# Side-chain replacements in an antibody against an Arm DNA-binding domain

A tyrosine on one strand of the target offers a binder both an aromatic ring to lean on and a hydroxyl for hydrogen bonding. The rest of the site includes loops rich in charged and polar residues, and a largely nonpolar surface formed by strands and a helix. The target is an Arm DNA-binding domain-containing protein from Bacteroidota, and the binder is an antibody Fv.

Target sequence: MKSNFHLLFYIRKQKNYKGSTMPIYMRITVNGKRADMSAGRDCDPTKWNSHSGRGIGTKEEIKALNNYLDSLQTKLQNAHYRA

Starting design: VH: EVQLQESGPSLVKPSQTLSLTCSVTGDSVSSLFWSWIRKFPGNKLEYMGYILLPSFTVYHPSLKSRISITRDTSKNQYYLQLNSVTTEDTATYYCARTLDGYWGQGTSVTVSS VL: DIVLTQSPATLSVTPGDSVSLSCRASQSVYENLHWYQQKSHESPRLLIKYDDERMSGIPSRFSGSGSGTDFTLSINSVETEDFGMYFCQQGKAFRPTFGGGTKLEIK

Structure prediction before any mutation:
């Protein structure tokens, strides 16, 4: 019953970006092979908890972001384990 | 080295289903994501979609009602199925792992009576 | 969908010229912009990923720059093997999209 699936949400730092938000990426690891792709959302890096891979706070925009990321994680986990 | 090779019919009649196979060597189709892309006459590329996991696929919105991308890990292949084709589906079809730039040679498909 | 607009549509040059190909995105793609080359009767070839990361085996005369919505592929001292189509592709959206392409042709 070993899992070969790992999911990480992270903010990709950008060398020339000066805006207030940055893209969230997801790293999917299956059997030791990594794929990085956009998670389809952005976040202000000052409102991002890199340890939890979630936005910080209870504002509606952060709550909506975290609900989206939770849903995406569940969908990906189900697609891996219950296929 | 990773290699991809498309196979399937070169001629399909309107309203039929186009079925293409991508055979992969050098890596497993069970990891990373695997794409189908087509090039129309006139050199326009369209990213049709990809499969990341058996039930996690992403499709072009205009194709979503008639496209299916699936895989068979035991054969190390993945597939394109495009239902209800019209002459506008005439194109060269590529399978690809776009993450790191591995592409098949492409297969020309004509949809014609 | 994120629309990528490439210009010019055709660029006619003499070998040895230096050129710049433009790709403009309808919304910011940050650095998630990639460049492909496609010669006649060949599959697309990935040149540059993530704006400026040249792929292994790609000559140093190719370079990428820009960010956000405006991106440039530069070819310093074009060689005869460089003629063909060039496409940009964004990966910021879940479904990537391609630009309409620039044809690089001999003058």
């Amino acid at each position: 019953m070993k899992s070969n699936f790992h999911l990480l949400f992270y903010i990709r730092k950008q060398k020339n970006y000066k805006g207030s938000t940055m893209p969230i990426y997801m790293r999917i690891t299956v059997n030791g092979k990594r794929a990085d792709m956009s998670a389809g959302r952005d976040c202000d890096p000052t409102k991002w908890n890199s340890h939890s891979g979630r936005g910080i706070g209870t504002k509606e925009e952060i709550k909506a972001l975290n609900n989206y990321l939770d849903s995406l994680q569940t969908k990906l986990q189900n697609a891996h384990y219950r296929a | 080295e990773v290699q991809l090779q498309e196979s399937g019919p070169s001629l399909v009649k309107p309203s039929q289903t186009l079925s293409l196979t991508c055979s992969v060597t050098g890596d497993s189709v069970s990891s990373l994501f695997w794409s189908w892309i087509r090039k129309f006459p006139g050199n326009k590329l369209e990213y049709m979609g990809y499969i990341l996991l058996p039930s996690f696929t992403v499709y072009h919105p205009s194709l979503k009602s008639r496209i299916s991308i699936t895989r068979d890990t035991s054969k190390n292949q993945y597939y394109l199925q495009l239902n209800s084709v019209t002459t506008e589906d005439t194109a060269t079809y590529y399978c690809a792992r776009t993450l790191d730039g591995y592409w098949g040679q492409g297969t020309s498909v004509t949809v014609s009576s | 969908d994120i629309v990528l607009t490439q210009s010019p549509a055709t660029l006619s040059v003499t070998p040895g010229d230096s050129v710049s190909l433009s790709c403009r995105a309808s919304q910011s793609v940050y650095e998630n912009l990639h460049w492909y080359q496609q010669k006649s009767h060949e599959s697309p070839r990935l040149l540059i990923k993530y704006d400026d990361e040249r792929m292994s085996g790609i000559p140093s005369r190719f370079s990428g720059s820009g960010s956000g919505t405006d991106f440039t592929l530069s070819i310093n001292s074009v060689e005869t093997e460089d003629f063909g189509m060039y496409f940009c592709q964004q990966g910021k959206a879940f479904r990537p999209t391609f630009g309409g392409g620039t044809k690089l042709e001999i003058k």

All structures and binding outcomes here come from computed models of the complex, and none is measured. Residues are numbered sequentially along each chain, without an antibody numbering scheme.

## Trial 1: heavy-chain L53->H

Heavy-chain L53, in CDR-H2, rests against L76, A79 and H80 of the target helix. In the L53->H variant, the binder's predicted hold on the target is weaker. Histidine cannot be placed reliably, but its polar ring probably suits this mostly nonpolar patch less well. Leucine stays.

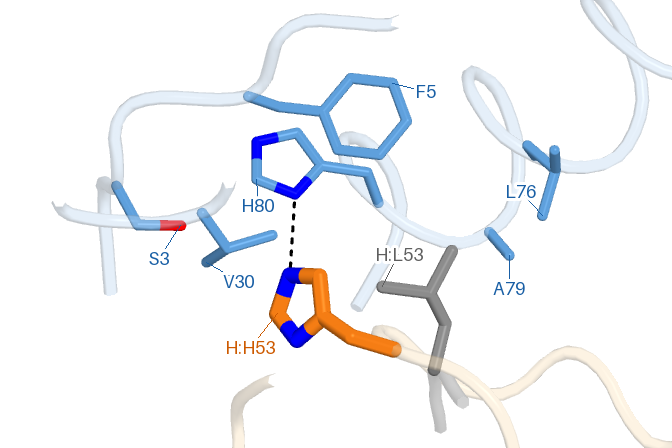
Heavy-chain L53->H near target F5, L76, A79 and H80, with the old side chain gray, the new one orange and target residues blue. In every panel, a dashed line is a polar contact in that particular model; only those that persist from model to model count as bonds in the text.

## Trial 2: heavy-chain Y50->M

Heavy-chain Y50, in CDR-H2, only grazes target M37. Next to the best design so far, the Y50->M variant is predicted to bind worse. Methionine settles against M37, and light-chain Y30 gains contacts with target T21 and M22, so the contacts do not explain the decline. Tyrosine stays.

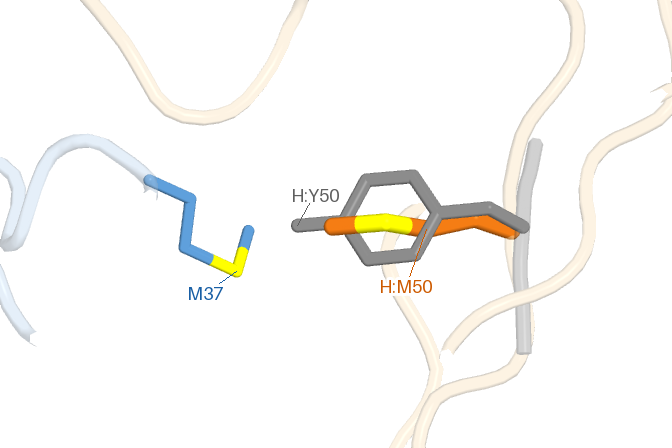
Heavy-chain Y50->M beside target M37.

## Trial 3: heavy-chain F33->W

Heavy-chain F33, in CDR-H1, lies against target M37. The F33->W variant shows essentially unchanged binding in the model. Tryptophan meets the same methionine, while the light chain gains contacts with target T21 and K15 and loses touch with L72. The larger ring appears to offer no net benefit and is not kept.

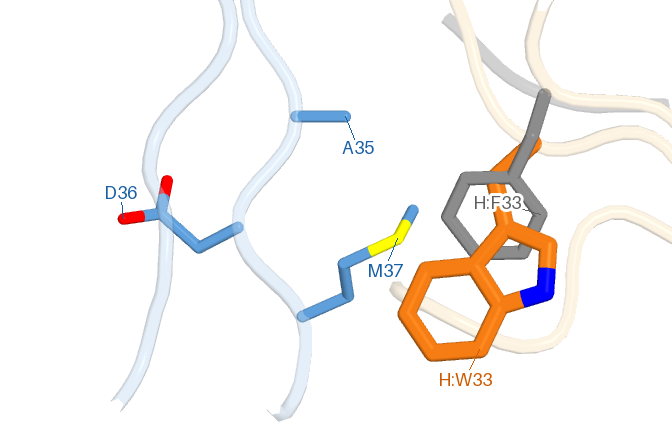
Heavy-chain F33->W with target A35, D36 and M37.

## Trial 4: light-chain Y30->G

Light-chain Y30, in CDR-L1, nestles among target Q14, Y17, P23 and D42, and hydrogen-bonds to D42. Against the best design so far, Y30->G is predicted to leave the antibody a far poorer binder. The variant's pose is uncertain. Glycine removes both ring and hydroxyl, probably costing an anchor among the target loops, so tyrosine stays.

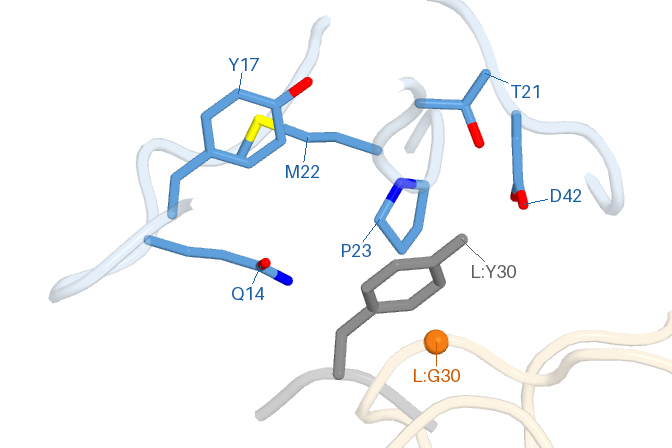
Light-chain Y30->G among target Q14, Y17, P23 and D42.

## Trial 5: light-chain F94->E

Light-chain F94, in CDR-L3, touches target M26, A39 and L72. In the F94->E variant, the modelled hold on the target is far weaker. No dependable pose emerges, but the likely cost is putting a carboxylate among nonpolar side chains that cannot replace its water. The replacement is dropped.

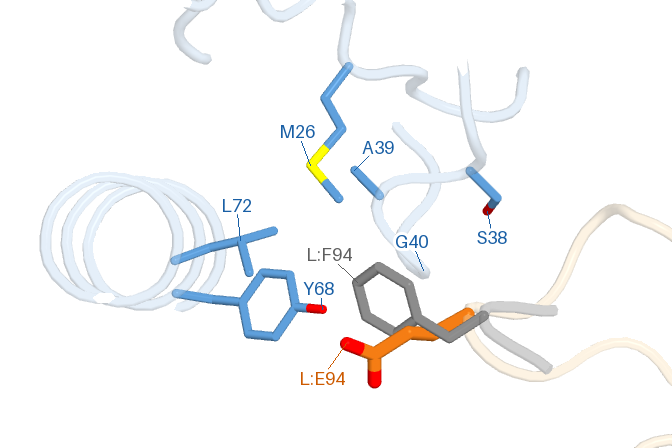
Light-chain F94->E near target M26, A39 and L72.

## Trial 6: heavy-chain F56->V

Heavy-chain F56, in CDR-H2, spans L72, K75 and L76 on the target helix. Next to the best design so far, the F56->V variant is expected to bind worse. Its contacts are uncertain, though valine, while still nonpolar, may be too short to cover this stretch. Phenylalanine stays.

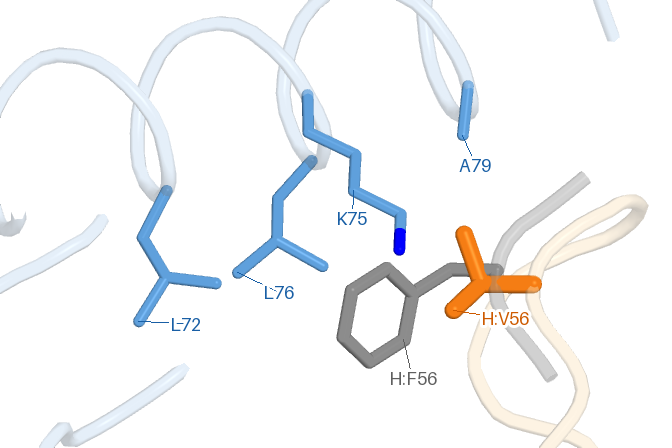
Heavy-chain F56->V beside target L72, K75 and L76.

## Trial 7: light-chain N32->F

Light-chain N32, in CDR-L1, touches and hydrogen-bonds to the target's strand tyrosine, Y25. The N32->F variant shows about the same predicted binding. Phenylalanine gives up that bond but lies against target P23 and Y25. Elsewhere, a bond to target T21 appears and some contact with M37 and R12 is lost. Gains and losses plausibly cancel, and asparagine stays.

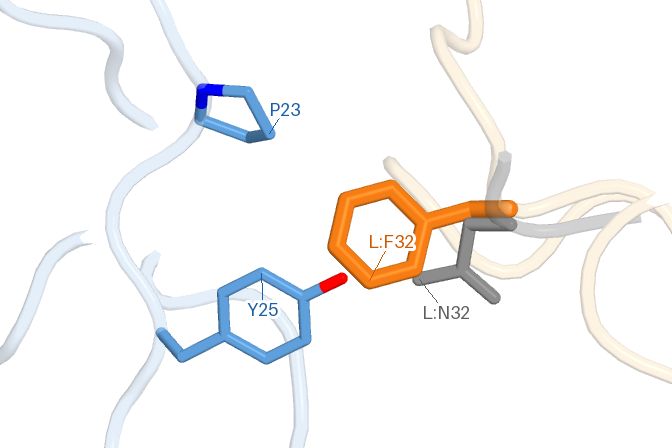
Light-chain N32->F with target P23 and Y25.

## Trial 8: heavy-chain S55->W

Heavy-chain S55, in CDR-H2, sits against target A79. Against the best design so far, S55->W is predicted to make a much poorer binder. The model finds no trustworthy arrangement. Tryptophan probably needs more room than this close approach to the helix allows, so serine stays.

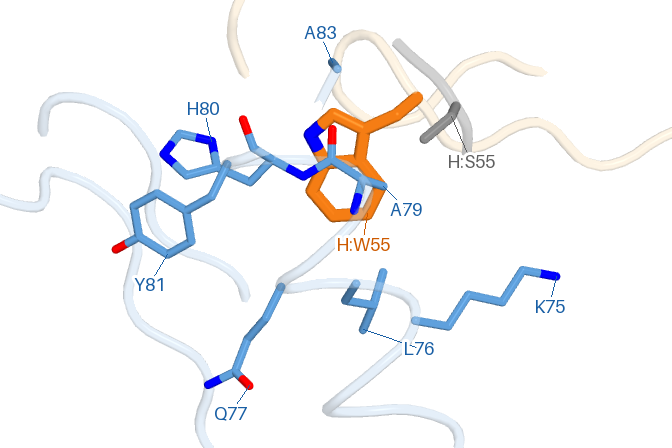
Heavy-chain S55->W, laid onto the earlier design's pose, near target K75, L76, A79, H80 and A83.

## Trial 9: heavy-chain F56->N + light-chain F94->W

Heavy-chain F56 covers target L72, K75 and L76, while light-chain F94 meets target M26, A39 and L72. In the F56->N + F94->W variant, the computed hold is far weaker. Neither new side chain can be located with confidence. Asparagine may be too small and polar, or tryptophan too bulky, but their effects cannot be separated. Neither is kept.

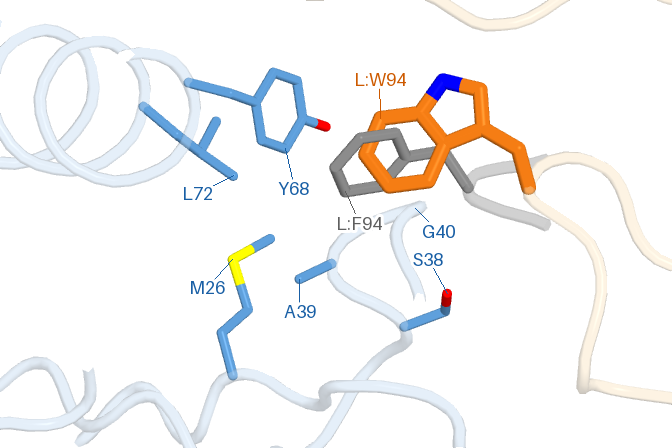
Light-chain F94->W near target M26, A39, Y68 and L72.

## Trial 10: light-chain K92->Y

Light-chain K92, in CDR-L3, hydrogen-bonds through its backbone to target S38. Next to the best design so far, the K92->Y variant is predicted to bind far better.

Tyrosine keeps that bond, lies against target P23, G40 and R41, and hydrogen-bonds to the backbone of G40 and R41. Light-chain Y30 gains a bond to target T21, and light-chain E31 gains bonds to target Q14 and K15, although the heavy chain loses some contact with target R34, A35 and M37. A rigid, neutral ring probably fits this loop better than a flexible lysine, whose positive charge would lie near target R41. K92->Y is carried forward.

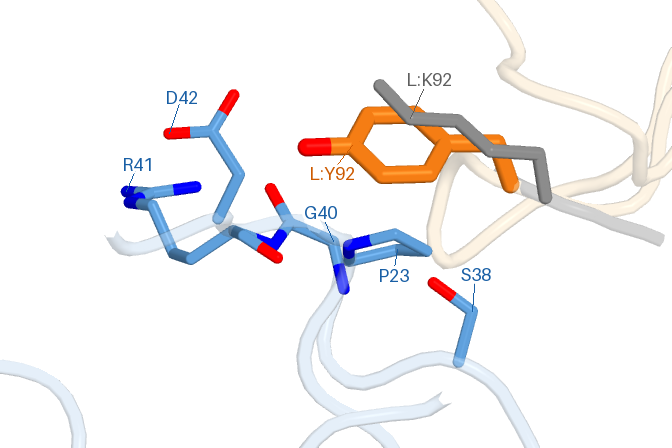
Light-chain K92->Y with target P23, S38, G40 and R41.

## Trial 11: heavy-chain F33->V + light-chain D51->A

Heavy-chain F33 now has no consistent target contact, while light-chain D51, in CDR-L2, hydrogen-bonds to target N16. The F33->V + D51->A variant shows roughly unchanged binding in the model. Neither new residue engages the target steadily. The lost bond may be worth little, or the replacements may offset each other. The pair is not kept.

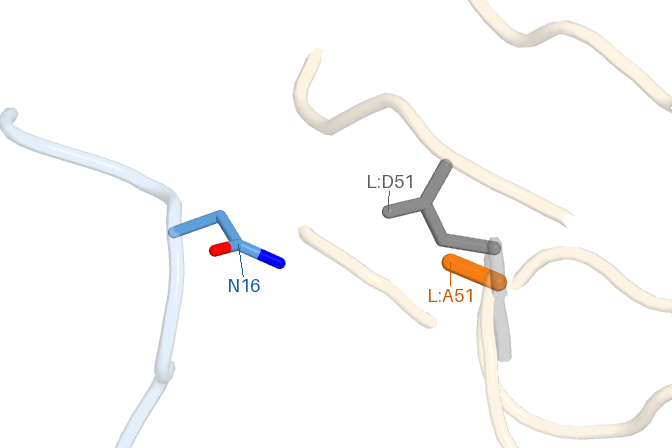
Light-chain D51->A beside target N16.

## Trial 12: heavy-chain L99->Q

Heavy-chain L99, in CDR-H3, now just brushes target D36. Against the best design so far, L99->Q is predicted to leave binding about the same. Glutamine finds no lasting partner, which suggests that little is lost or gained at this marginal contact. The design is left as it is.

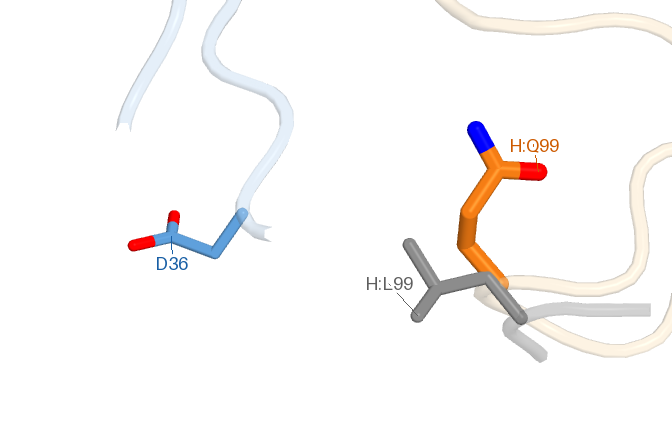
Heavy-chain L99->Q beside target D36.

## Trial 13: light-chain N32->H

Light-chain N32 still hydrogen-bonds to target Y25. In the N32->H variant, the predicted hold is far weaker. Histidine both bonds to and rests against Y25, but its light-chain neighbours suffer: Y30 loses touch with target Q14, and E31 loses its backbone bond to Q14 and its contact with target N16. CDR-L1 may have shifted. Size alone is a doubtful explanation, since phenylalanine is tolerated here in the starting design. Asparagine stays.

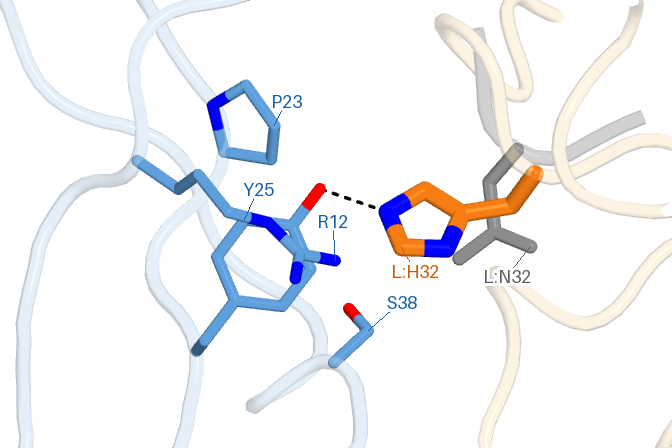
Light-chain N32->H with target R12, P23, Y25 and S38.

## Trial 14: light-chain Y30->H + N32->Y

Light-chain Y30 now touches target Q14, Y17, M22, P23 and D42 and hydrogen-bonds to T21 and D42, while light-chain N32 bonds to target Y25. Next to the best design so far, the Y30->H + N32->Y variant is expected to bind far worse. Its pose is unresolved. The fit of CDR-L1 is probably disrupted, though either replacement could be responsible. Both are dropped.

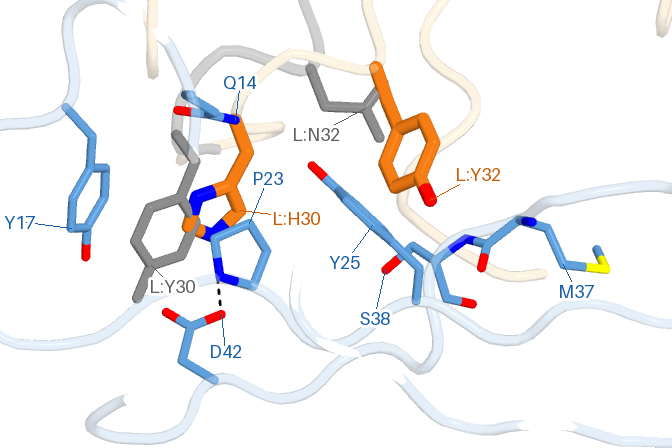
Light-chain Y30->H + N32->Y among target Q14, Y17, P23, Y25 and D42.

## Trial 15: heavy-chain F33->V + L99->Q

Heavy-chain F33 lacks a steady partner, and heavy-chain L99 only skims target D36. The F33->V + L99->Q variant shows better predicted binding.

Valine lightly touches target A35 and M37, and glutamine brushes target R34, A35 and D36. Elsewhere in the heavy chain, S31 gains a hydrogen bond to the backbone of target V30, L32 meets target K33, and L53 reaches target F5. Light-chain Y92 no longer rests against target R41. Neither L99->Q alone nor F33->V with light-chain D51->A improves the prediction, so the pair may act together to reseat the heavy chain, although F33->V is untested alone. Both are carried forward.

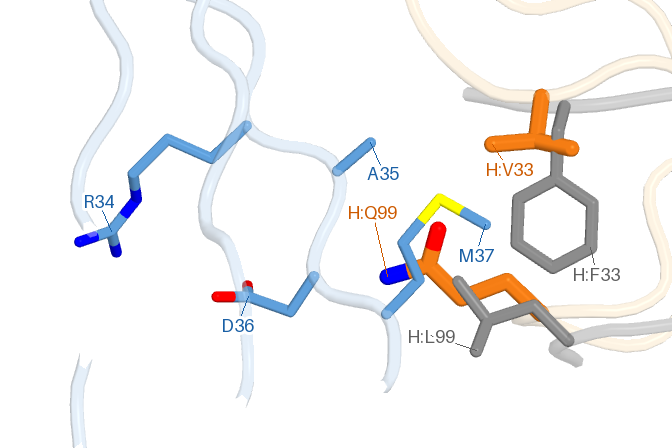
Heavy-chain F33->V + L99->Q along target R34, A35, D36 and M37.

## Trial 16: light-chain F94->L

Light-chain F94 lies against target M26, A39 and L72. Against the best design so far, F94->L is predicted to make a better binder.

Leucine retains only the contact with A39. However, light-chain Y92 regains its contact with target R41 and adds a backbone-to-backbone hydrogen bond with target G40, while light-chain Y30 reaches target M22. A smaller side chain that remains nonpolar, unlike glutamate, may let CDR-L3 settle more closely. F94->L is carried forward.

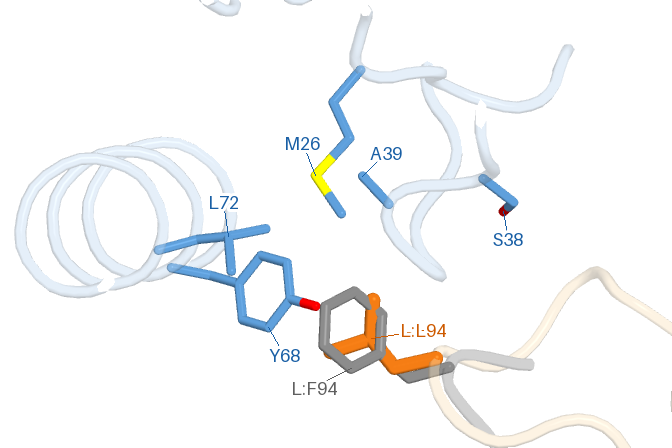
Light-chain F94->L near target M26, A39 and L72.

## Trial 17: heavy-chain S31->I + L52->I

Heavy-chain S31, in CDR-H1, bonds to the backbone of target V30 and touches K33, while heavy-chain L52, in CDR-H2, rests on target I28. In the S31->I + L52->I variant, the modelled hold is about the same. Heavy-chain I31 trades the hydrogen bond for nonpolar contact with V30 and still meets K33. Heavy-chain I52 only grazes target I28, A35 and M37, and some contact with target A79 and Q14 is lost elsewhere. These changes apparently balance, and neither replacement is kept.

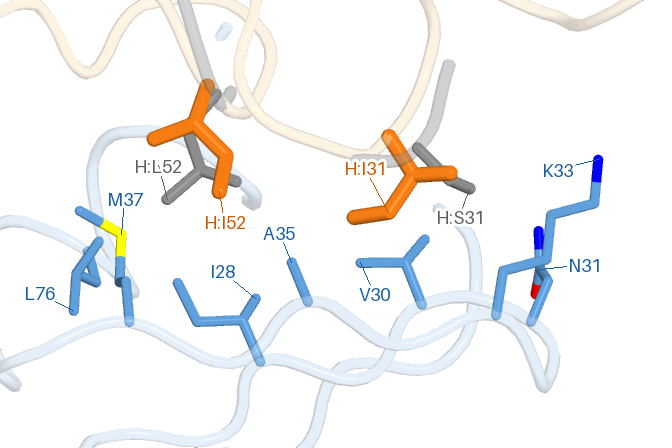
Heavy-chain S31->I + L52->I with target I28, V30, K33, A35 and M37.

## Trial 18: light-chain M55->L + A93->N

Light-chain M55, in CDR-L2, and A93, in CDR-L3, have no regular target contact. Next to the best design so far, the M55->L + A93->N variant is predicted to bind about equally well. Leucine stays out of contact, and asparagine just reaches target G40. Light-chain E53 gains a salt bridge with target R12, perhaps offsetting light-chain Y92's loss of contact with target P23 and of a bond to the G40 backbone. Neither replacement is kept.

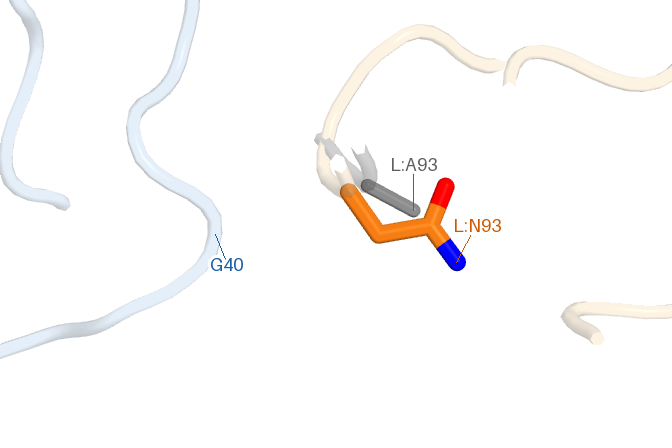
Light-chain A93->N beside target G40.

## The best design overall

The best design comes from trial 16 and carries heavy-chain F33->V + L99->Q with light-chain K92->Y + F94->L. It is predicted to bind far better than the starting design, and its interface is modelled with confidence.

Final design: VH: EVQLQESGPSLVKPSQTLSLTCSVTGDSVSSLVWSWIRKFPGNKLEYMGYILLPSFTVYHPSLKSRISITRDTSKNQYYLQLNSVTTEDTATYYCARTQDGYWGQGTSVTVSS VL: DIVLTQSPATLSVTPGDSVSLSCRASQSVYENLHWYQQKSHESPRLLIKYDDERMSGIPSRFSGSGSGTDFTLSINSVETEDFGMYFCQQGYALRPTFGGGTKLEIK

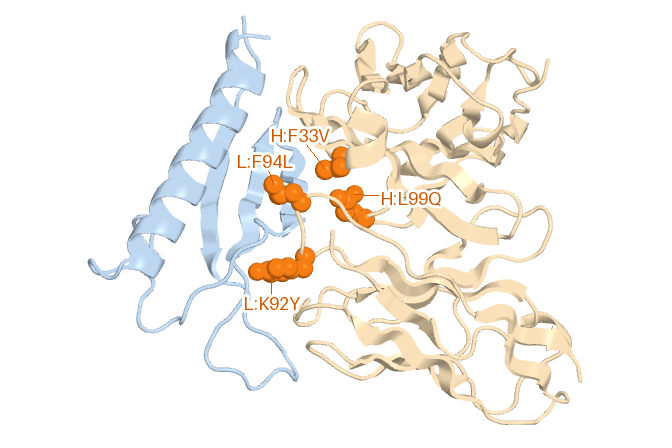
The whole final complex, with the target pale blue, the binder pale orange and the side chains that differ from the start as orange spheres.

## What this target wants from a binder

At the target's loops, the predictions favor tyrosines at light-chain positions 30 and 92, where they combine ring contact with hydrogen bonds. Light-chain E31 adds bonds to the target backbone, and light-chain D52 and E53 pair with target K15. Facing target Y25, light-chain position 32 does well with asparagine and tolerates phenylalanine in the starting design. Light-chain position 94 favors a moderately sized nonpolar side chain, with leucine the best of those tried.

Along the target helix, the predictions favor nonpolar coverage from heavy-chain L53 and F56, with a small residue at heavy-chain position 55. Near the strand carrying target M37, they favor keeping heavy-chain Y50 and pairing heavy-chain V33 with Q99, whose benefit seems largely indirect.

The predictions argue against glycine at light-chain position 30, histidine at light-chain 32 or heavy-chain 53, negative charge at light-chain 94, a bulky ring at heavy-chain 55 and a short side chain at heavy-chain 56.